Substitutions in an antibody Fv directed at ribosomal protein uL30

The target is bacterial large ribosomal subunit protein uL30: MGKKVLVIKQIRSGIGRPEKHKRILKSLGFRKLNQVRVVDDVPEIRGQINKIPHLVEILEEKEVD

The starting Fv, with its heavy (H:) and light (L:) chains each numbered sequentially, is: VH: QVQLVQSGAEVKKPGASVKVSCKASGYTFTRYYINWMRQAPGQGLEWMGWIDQEDGKTTYADKFQGRVTFTLDTSISTAYMELSRLRSDDTAVYYCARGLTAYPEIGLHYWGQGTLVTVSS VL: DVVMTQSPLSLPVTLGQPASISCRSSQSLLDGDDVNFLHWYLQKPGQSPQLLIYLNFLRRSGVPDRFSGSGSGTDFTLKISRVEAEDVGVYYCMQSFELPYTFGQGTKLEIK

The two are predicted to dock like this:
Amino acid sequence: MGKKVLVIKQIRSGIGRPEKHKRILKSLGFRKLNQVRVVDDVPEIRGQINKIPHLVEILEEKEVD
Amino acid sequence: QVQLVQSGAEVKKPGASVKVSCKASGYTFTRYYINWMRQAPGQGLEWMGWIDQEDGKTTYADKFQGRVTFTLDTSISTAYMELSRLRSDDTAVYYCARGLTAYPEIGLHYWGQGTLVTVSS
Amino acid sequence: DVVMTQSPLSLPVTLGQPASISCRSSQSLLDGDDVNFLHWYLQKPGQSPQLLIYLNFLRRSGVPDRFSGSGSGTDFTLKISRVEAEDVGVYYCMQSFELPYTFGQGTKLEIK
């Protein structure tokens, strides 16, 4: 069985947002608007994404080898 | 199932125009970009531009700016590419393609079957 | 425009042997430290291009695991661990880092 990943994108700027949301963006590895990342699909990561659904979009859920 | 079905082959004379259709099925025709590429006989692939299915905004590669027009007919889930003032070096197979997501930078997952356009005198 | 350069342009391979195709870009395709906007397509004889690998390392569903992508920045490699008859065709790399999107010249893989 392969590892599950999420393809995620920062869709809105963190500028002017609460510091807590900016820290979540940073913990997800985002450094700029429109950045795309591939991250592990685990409850911790999903929990972080779900706290900022207005800033980050899940583009794809993928299983990789 | 996402499908992109293109119109049939065309033979045109220099100076004419051609309009290729790309009928989409298997998804909501408003969230994605339709990309257009071409491939001259024995040659590589060339990106021509895209049209945003949501708002109809177009982006054309500079090489085709002024000669190509992309349009949509959302009532029949169809995208169109029209190329004008045809030259013999416009002879190519033309493709439409759509990405996996609303964001085309993630790759082009679905391609039409291609439409051969032959420009000869 | 980003120039994509493939090598070799012609690749005769014995069935069952590995193959490697190189793609070099005129600028980095790396977004941050993580994702390269580089994709691989196969165009089998008489067919439309089909996506094999996207974002350099994600395999499209249904593509055999003998296909893999590696590299980063400006230098990328598509590897086929064991070439099969169905792998014949022309391979293209494509960048989506900036507009216009551009393709490599293609690598024609043939069975010798």

All structures are predicted, and every statement about binding is computed from them rather than measured.

The first mutant carries L:Y54S, and predicted binding is greatly reduced. In the starting design, the framework residue L:Tyr54 lies against target Glu60 and hydrogen bonds to it. With serine, the complex cannot be modelled reliably. Serine keeps a hydroxyl but probably lacks the reach and surface of the ring. The starting design remains the baseline.

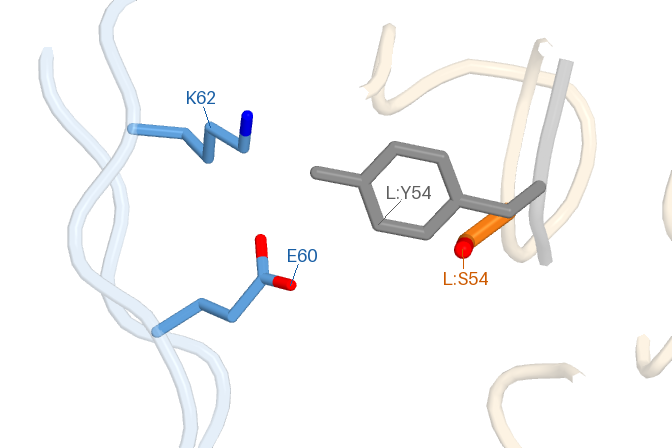
L:Y54S beside target Glu60 and Lys62, with the old side chain in gray, the new one in orange and target residues in blue. These views use one predicted model apiece and draw its polar contacts as dashes; the text goes by what most predictions agree on, which may be fewer bonds.

L:D34N is computed to be strongly favorable and becomes the baseline. In CDR-L1, L:Asp34 forms a salt bridge with target Arg37, whereas asparagine rests against that arginine and hydrogen bonds to the backbone of target Val38. Nearby, L:Asp33 switches its salt bridge from target Arg31 to Arg37, L:Val35 gains contact with target Val38, and L:Asp31 loses its pairing with target Lys32. An amide can donate a hydrogen bond where a carboxylate cannot, which may suit this strand's backbone.

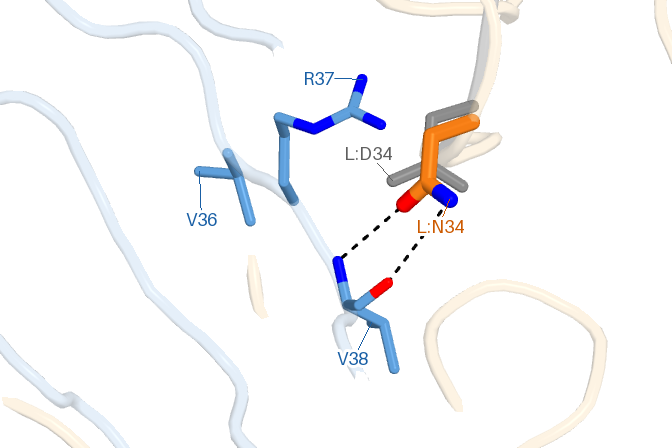
L:D34N with target Val36, Arg37 and Val38.

The double mutant L:V35G and L:R59K is expected to be a much weaker binder. In the baseline, L:Val35 covers target Val36, Arg37 and Val38, while L:Arg59 of CDR-L2 pairs with target Asp65 and makes a backbone hydrogen bond to target Lys62. No dependable arrangement emerges for the mutant. Glycine removes a nonpolar side chain and lysine alters the geometry of the charge, but their effects cannot be separated.

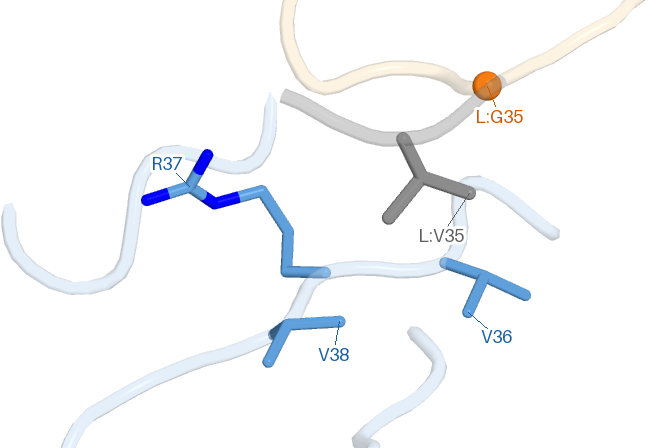
L:V35G with target Val36, Arg37 and Val38.

With H:Y103H and H:E105Y together in CDR-H3, predicted affinity is far lower. H:Tyr103 sits against target Lys9, Glu57 and Leu59 and hydrogen bonds to Glu57, and H:Glu105 forms a salt bridge with the same lysine. The mutant's placement on the target is uncertain. The smaller ring, the missing negative charge or both could be responsible.

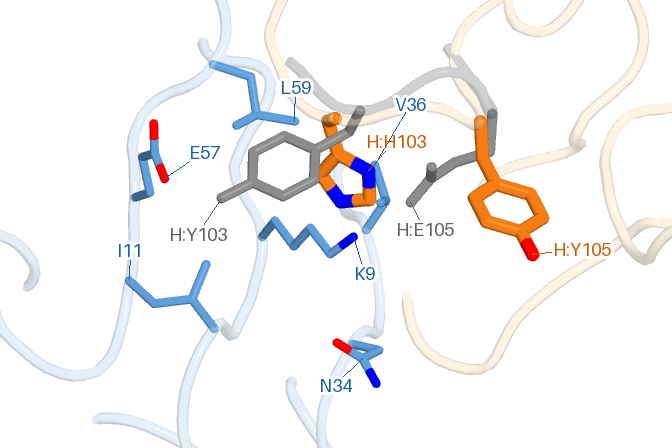
H:Y103H and H:E105Y laid onto the earlier design's pose, with target Lys9, Ile11, Asn34, Val36, Glu57 and Leu59.

L:D31T is predicted to be harmful. In CDR-L1, L:Asp31 contacts target Gln35 and hydrogen bonds to the backbone of target Val36. Threonine only grazes these two residues, and L:Asn34 also loses its packing against target Arg37. The short, branched side chain seems poorly shaped to bring an acceptor to the backbone.

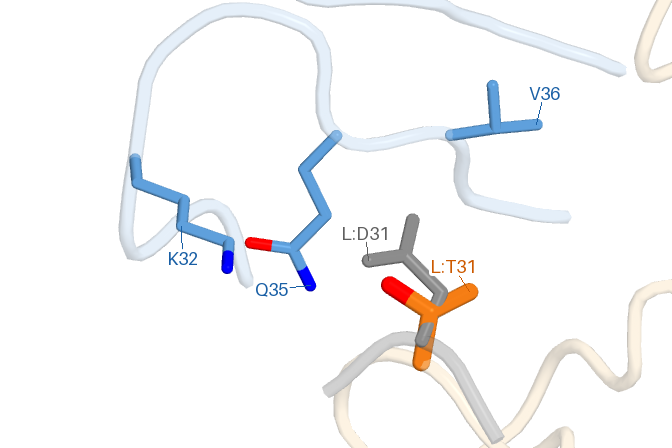
L:D31T with target Lys32, Gln35 and Val36.

Predicted binding is improved by L:D31E combined with L:L99T, and both substitutions enter the baseline. L:Glu31 keeps the contact with target Gln35 and the hydrogen bond to the Val36 backbone, although L:Val35 no longer reaches target Val38. Neither leucine nor threonine at L:99, in CDR-L3, touches the target consistently. The contacts do not explain the gain, and neither substitution can be credited alone.

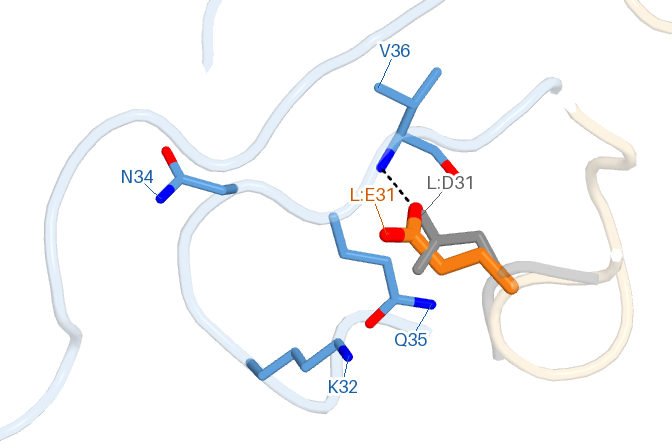
L:D31E with target Lys32, Asn34, Gln35 and Val36.

H:Y103L is computed to be highly unfavorable. The baseline tyrosine contacts target Lys9, Glu57 and Leu59, but leucine yields no trustworthy model of the complex. It has neither a flat ring nor a hydroxyl to offer the target glutamate, so hydrophobic character alone appears insufficient here.

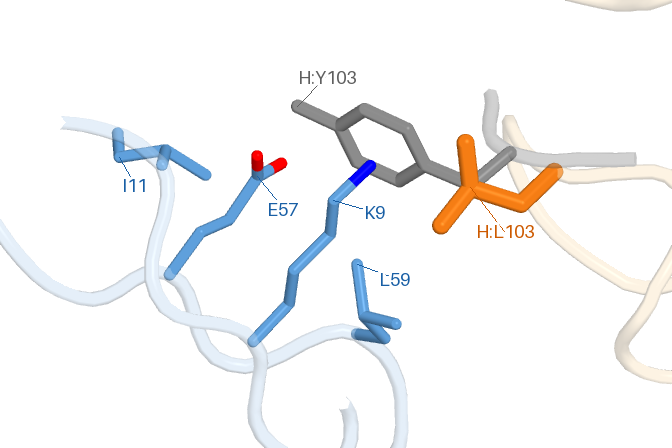
H:Y103L with target Lys9, Ile11, Glu57 and Leu59.

The mutant H:A102R is expected to be a stronger binder and is carried forward as the baseline. This CDR-H3 position makes no lasting contact with the target as either alanine or arginine. Its neighbor H:Tyr103 stops packing against target Glu57 while keeping the hydrogen bond. An effect on loop conformation or longer-range electrostatics is conceivable, but the contacts leave the improvement unexplained.

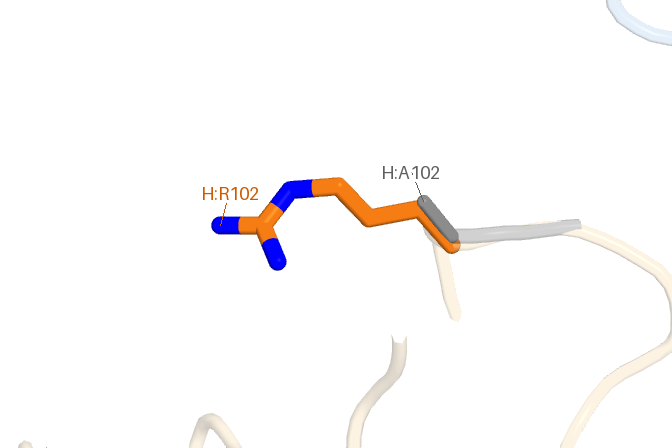
H:A102R, with no target residue close enough to be drawn.

Combining H:Y103R with L:D33E lowers predicted affinity sharply. H:Arg103 makes no stable contact, giving up the tyrosine's interactions with target Lys9, Glu57 and Leu59, whereas L:Glu33 preserves the salt bridge to target Arg37. Elsewhere, L:Leu58 meets target Lys62 and L:Asn34 ceases to lie against target Arg37. Given the result for H:Y103L, losing the tyrosine is the likelier cause, although this mutant does not isolate it.

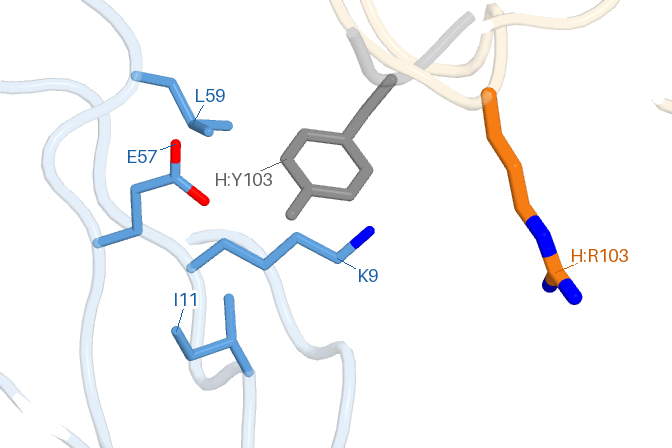
H:Y103R with target Lys9, Ile11, Glu57 and Leu59.

For L:N34F, predicted binding is reduced. Phenylalanine still leans on target Arg37 but cannot reproduce the asparagine's hydrogen bond to the Val38 backbone. The bond from L:Glu31 to the backbone of target Val36 and the salt bridge from L:Asp33 to target Arg37 also disappear, suggesting that the bulky ring unsettles the surrounding loop.

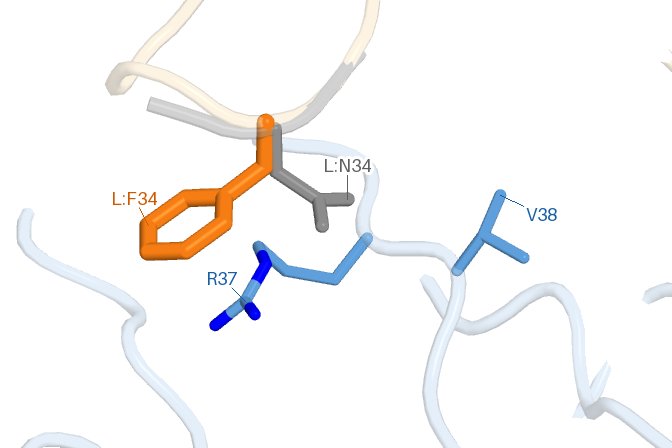
L:N34F with target Arg37 and Val38.

L:V35Q is predicted to be very harmful. The baseline valine rests on target Val36 and Arg37, while glutamine contacts Arg37 and Val38 instead. A compact nonpolar side chain against target Val36 is plausibly what this position needs, and a longer, polar one would be costly to bury without a hydrogen-bond partner.

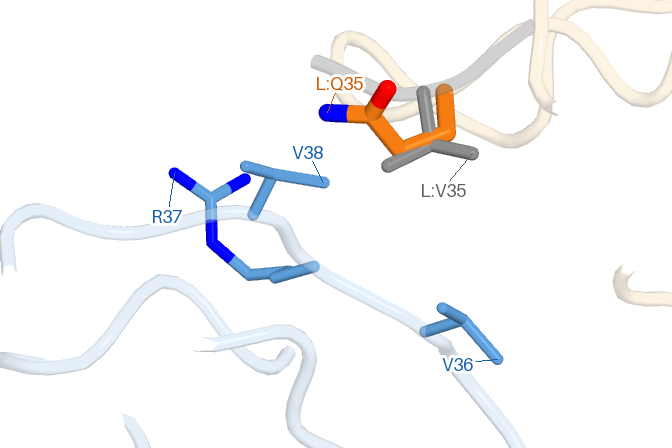
L:V35Q with target Val36, Arg37 and Val38.

In CDR-H3, H:T101Y is computed to be unfavorable. H:Thr101 touches target Leu59, and tyrosine keeps that contact while adding packing and a hydrogen bond with target Glu60. These contacts do not account for the decline. One possibility is crowding, since H:Leu100 and L:Tyr54 already engage the same glutamate.

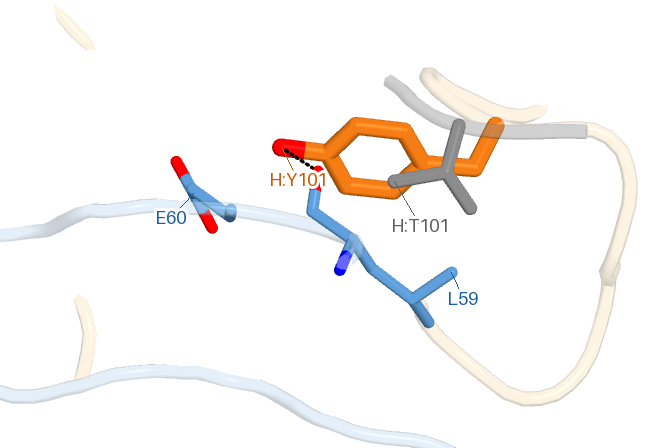
H:T101Y with target Leu59 and Glu60.

Predicted binding is essentially unchanged by L:D33S. Serine gives up the salt bridge between L:Asp33 and target Arg37 and has no regular contact of its own, but the backbone of L:Gly32 gains a hydrogen bond to that arginine. Either the new bond compensates or the salt bridge contributes little. The baseline keeps its aspartate.

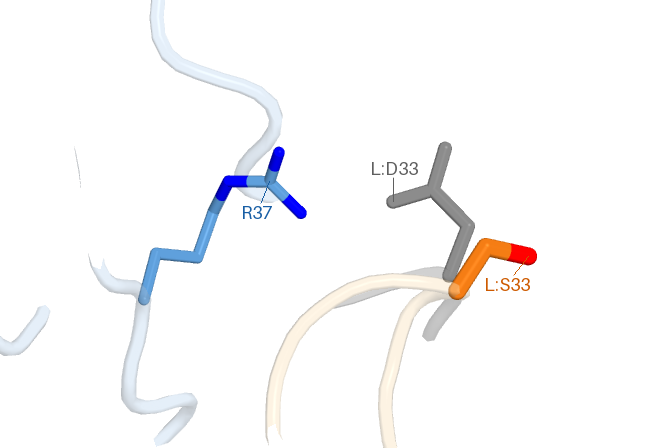
L:D33S with target Arg37.

L:E31L gives a much lower predicted affinity. Like glutamate, leucine lies against target Gln35, but the hydrogen bond to the backbone of target Val36 is gone. Taken with the earlier threonine mutant, this suggests that the position needs a well-placed acceptor and that packing cannot replace it.

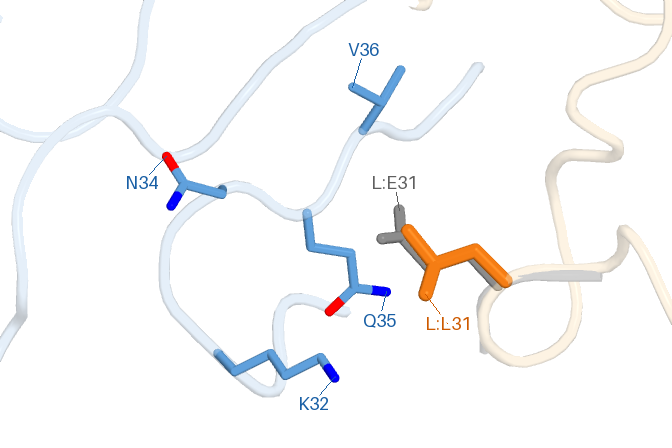
L:E31L with target Lys32, Asn34, Gln35 and Val36.

The mutant pairing L:E31D with L:N34G is expected to be a weaker binder. L:Asp31 retains contact with target Gln35 and forms a salt bridge with target Lys32, but lacks the bond to the Val36 backbone. L:Gly34 merely brushes target Val36 and Arg37, and the bond to the Val38 backbone is lost. Both positions thus release the target's main chain, and the added salt bridge apparently does not make up for it.

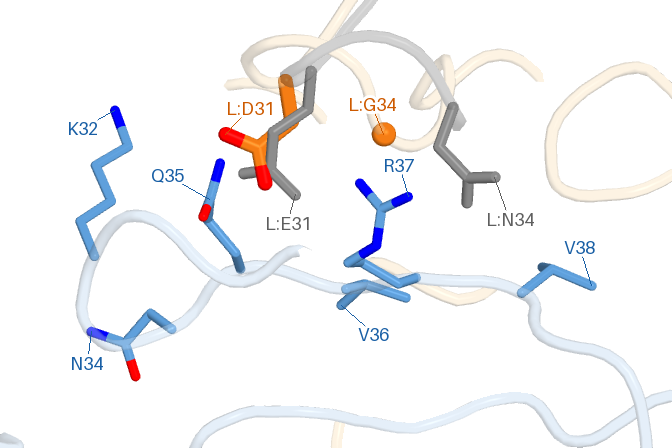
L:E31D and L:N34G with target Lys32, Asn34, Gln35, Val36, Arg37 and Val38.

L:N34G on its own is predicted to be harmful. Glycine again makes only glancing contact with target Val36 and Arg37, in place of the asparagine's packing and hydrogen bond, while L:Asp33 gains a salt bridge with target Arg31. Removing the asparagine side chain is therefore enough to lower predicted affinity, and could account for the preceding result.

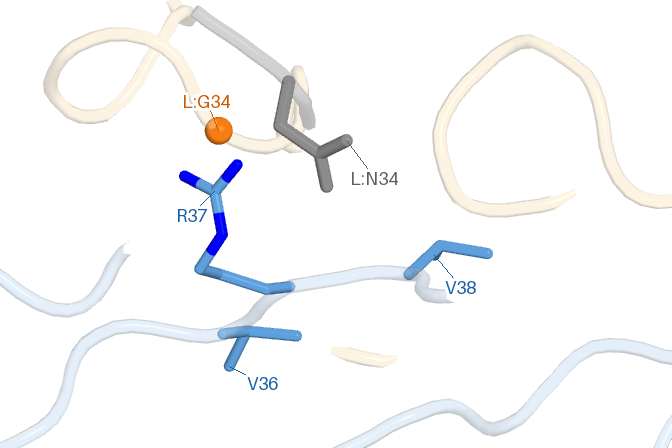
L:N34G with target Val36, Arg37 and Val38.

With L:N34M, predicted affinity is lower. Methionine extends over target Gln35 and Arg37 but offers no hydrogen bond to the Val38 backbone. As with phenylalanine, L:Glu31 loses its bond to target Val36 and L:Asp33 its salt bridge to target Arg37. Aspartate, phenylalanine, glycine and methionine all lack a side-chain donor, which may be why each ranks below asparagine.

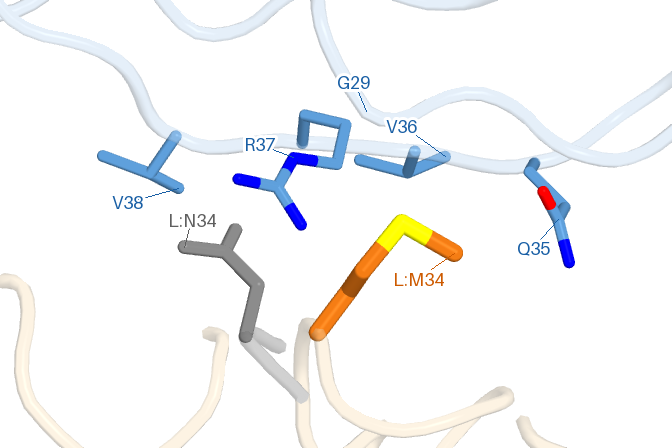
L:N34M with target Gly29, Gln35, Val36, Arg37 and Val38.

The best-ranked design of the series carries H:A102R, L:D31E, L:D34N and L:L99T. Its interface is modelled with confidence, and it is expected to be a much stronger binder than the starting Fv. Its sequence is: VH: QVQLVQSGAEVKKPGASVKVSCKASGYTFTRYYINWMRQAPGQGLEWMGWIDQEDGKTTYADKFQGRVTFTLDTSISTAYMELSRLRSDDTAVYYCARGLTRYPEIGLHYWGQGTLVTVSS VL: DVVMTQSPLSLPVTLGQPASISCRSSQSLLEGDNVNFLHWYLQKPGQSPQLLIYLNFLRRSGVPDRFSGSGSGTDFTLKISRVEAEDVGVYYCMQSFETPYTFGQGTKLEIK

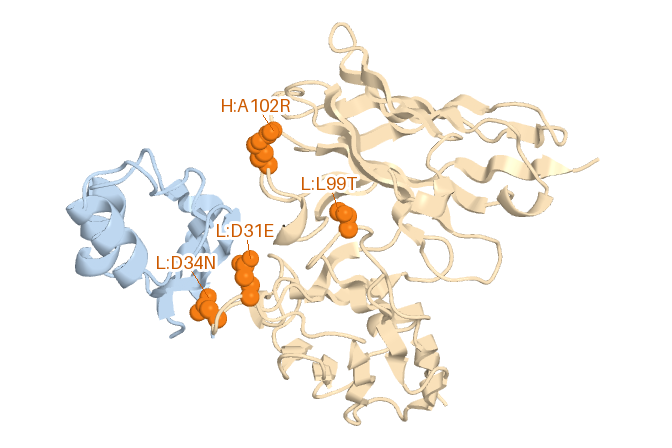
The whole final complex, with the target in pale blue, the binder in pale orange and the side chains that differ from the start as orange spheres.

The predictions favor a binder that engages two groups of strand residues on uL30. Along target Gln35 to Val38, CDR-L1 does best when it hydrogen bonds to the backbone, with an acidic residue at L:31 (glutamate in the best design) directed at Val36 and asparagine at L:34 directed at Val38. The compact L:Val35 and aromatic L:Phe37 provide nonpolar cover for target Val36. Salt bridges in this region seem less important, since serine at L:33 is predicted to be harmless.

Around target Lys9, Glu57, Leu59 and Glu60, the predictions favor tyrosine at both H:103 and L:54, each combining ring packing with a hydrogen bond to a glutamate, and the small threonine over tyrosine at H:101. H:Leu100, H:Ile106 and L:Phe57 add packing, while H:Glu105 and L:Arg59 pair with target Lys9 and Asp65, respectively, although none of these five is tested alone. Arginine is preferred to alanine at H:102 for reasons the contacts do not reveal.

The predictions argue against replacing either tyrosine, placing threonine or leucine at L:31, exchanging the amide at L:34 for a carboxylate, a large nonpolar group or glycine, and putting a long polar side chain at L:35. In this series, added contacts alone do not ensure higher predicted affinity, and the favored design preserves well-placed hydrogen bonds with close packing beside them.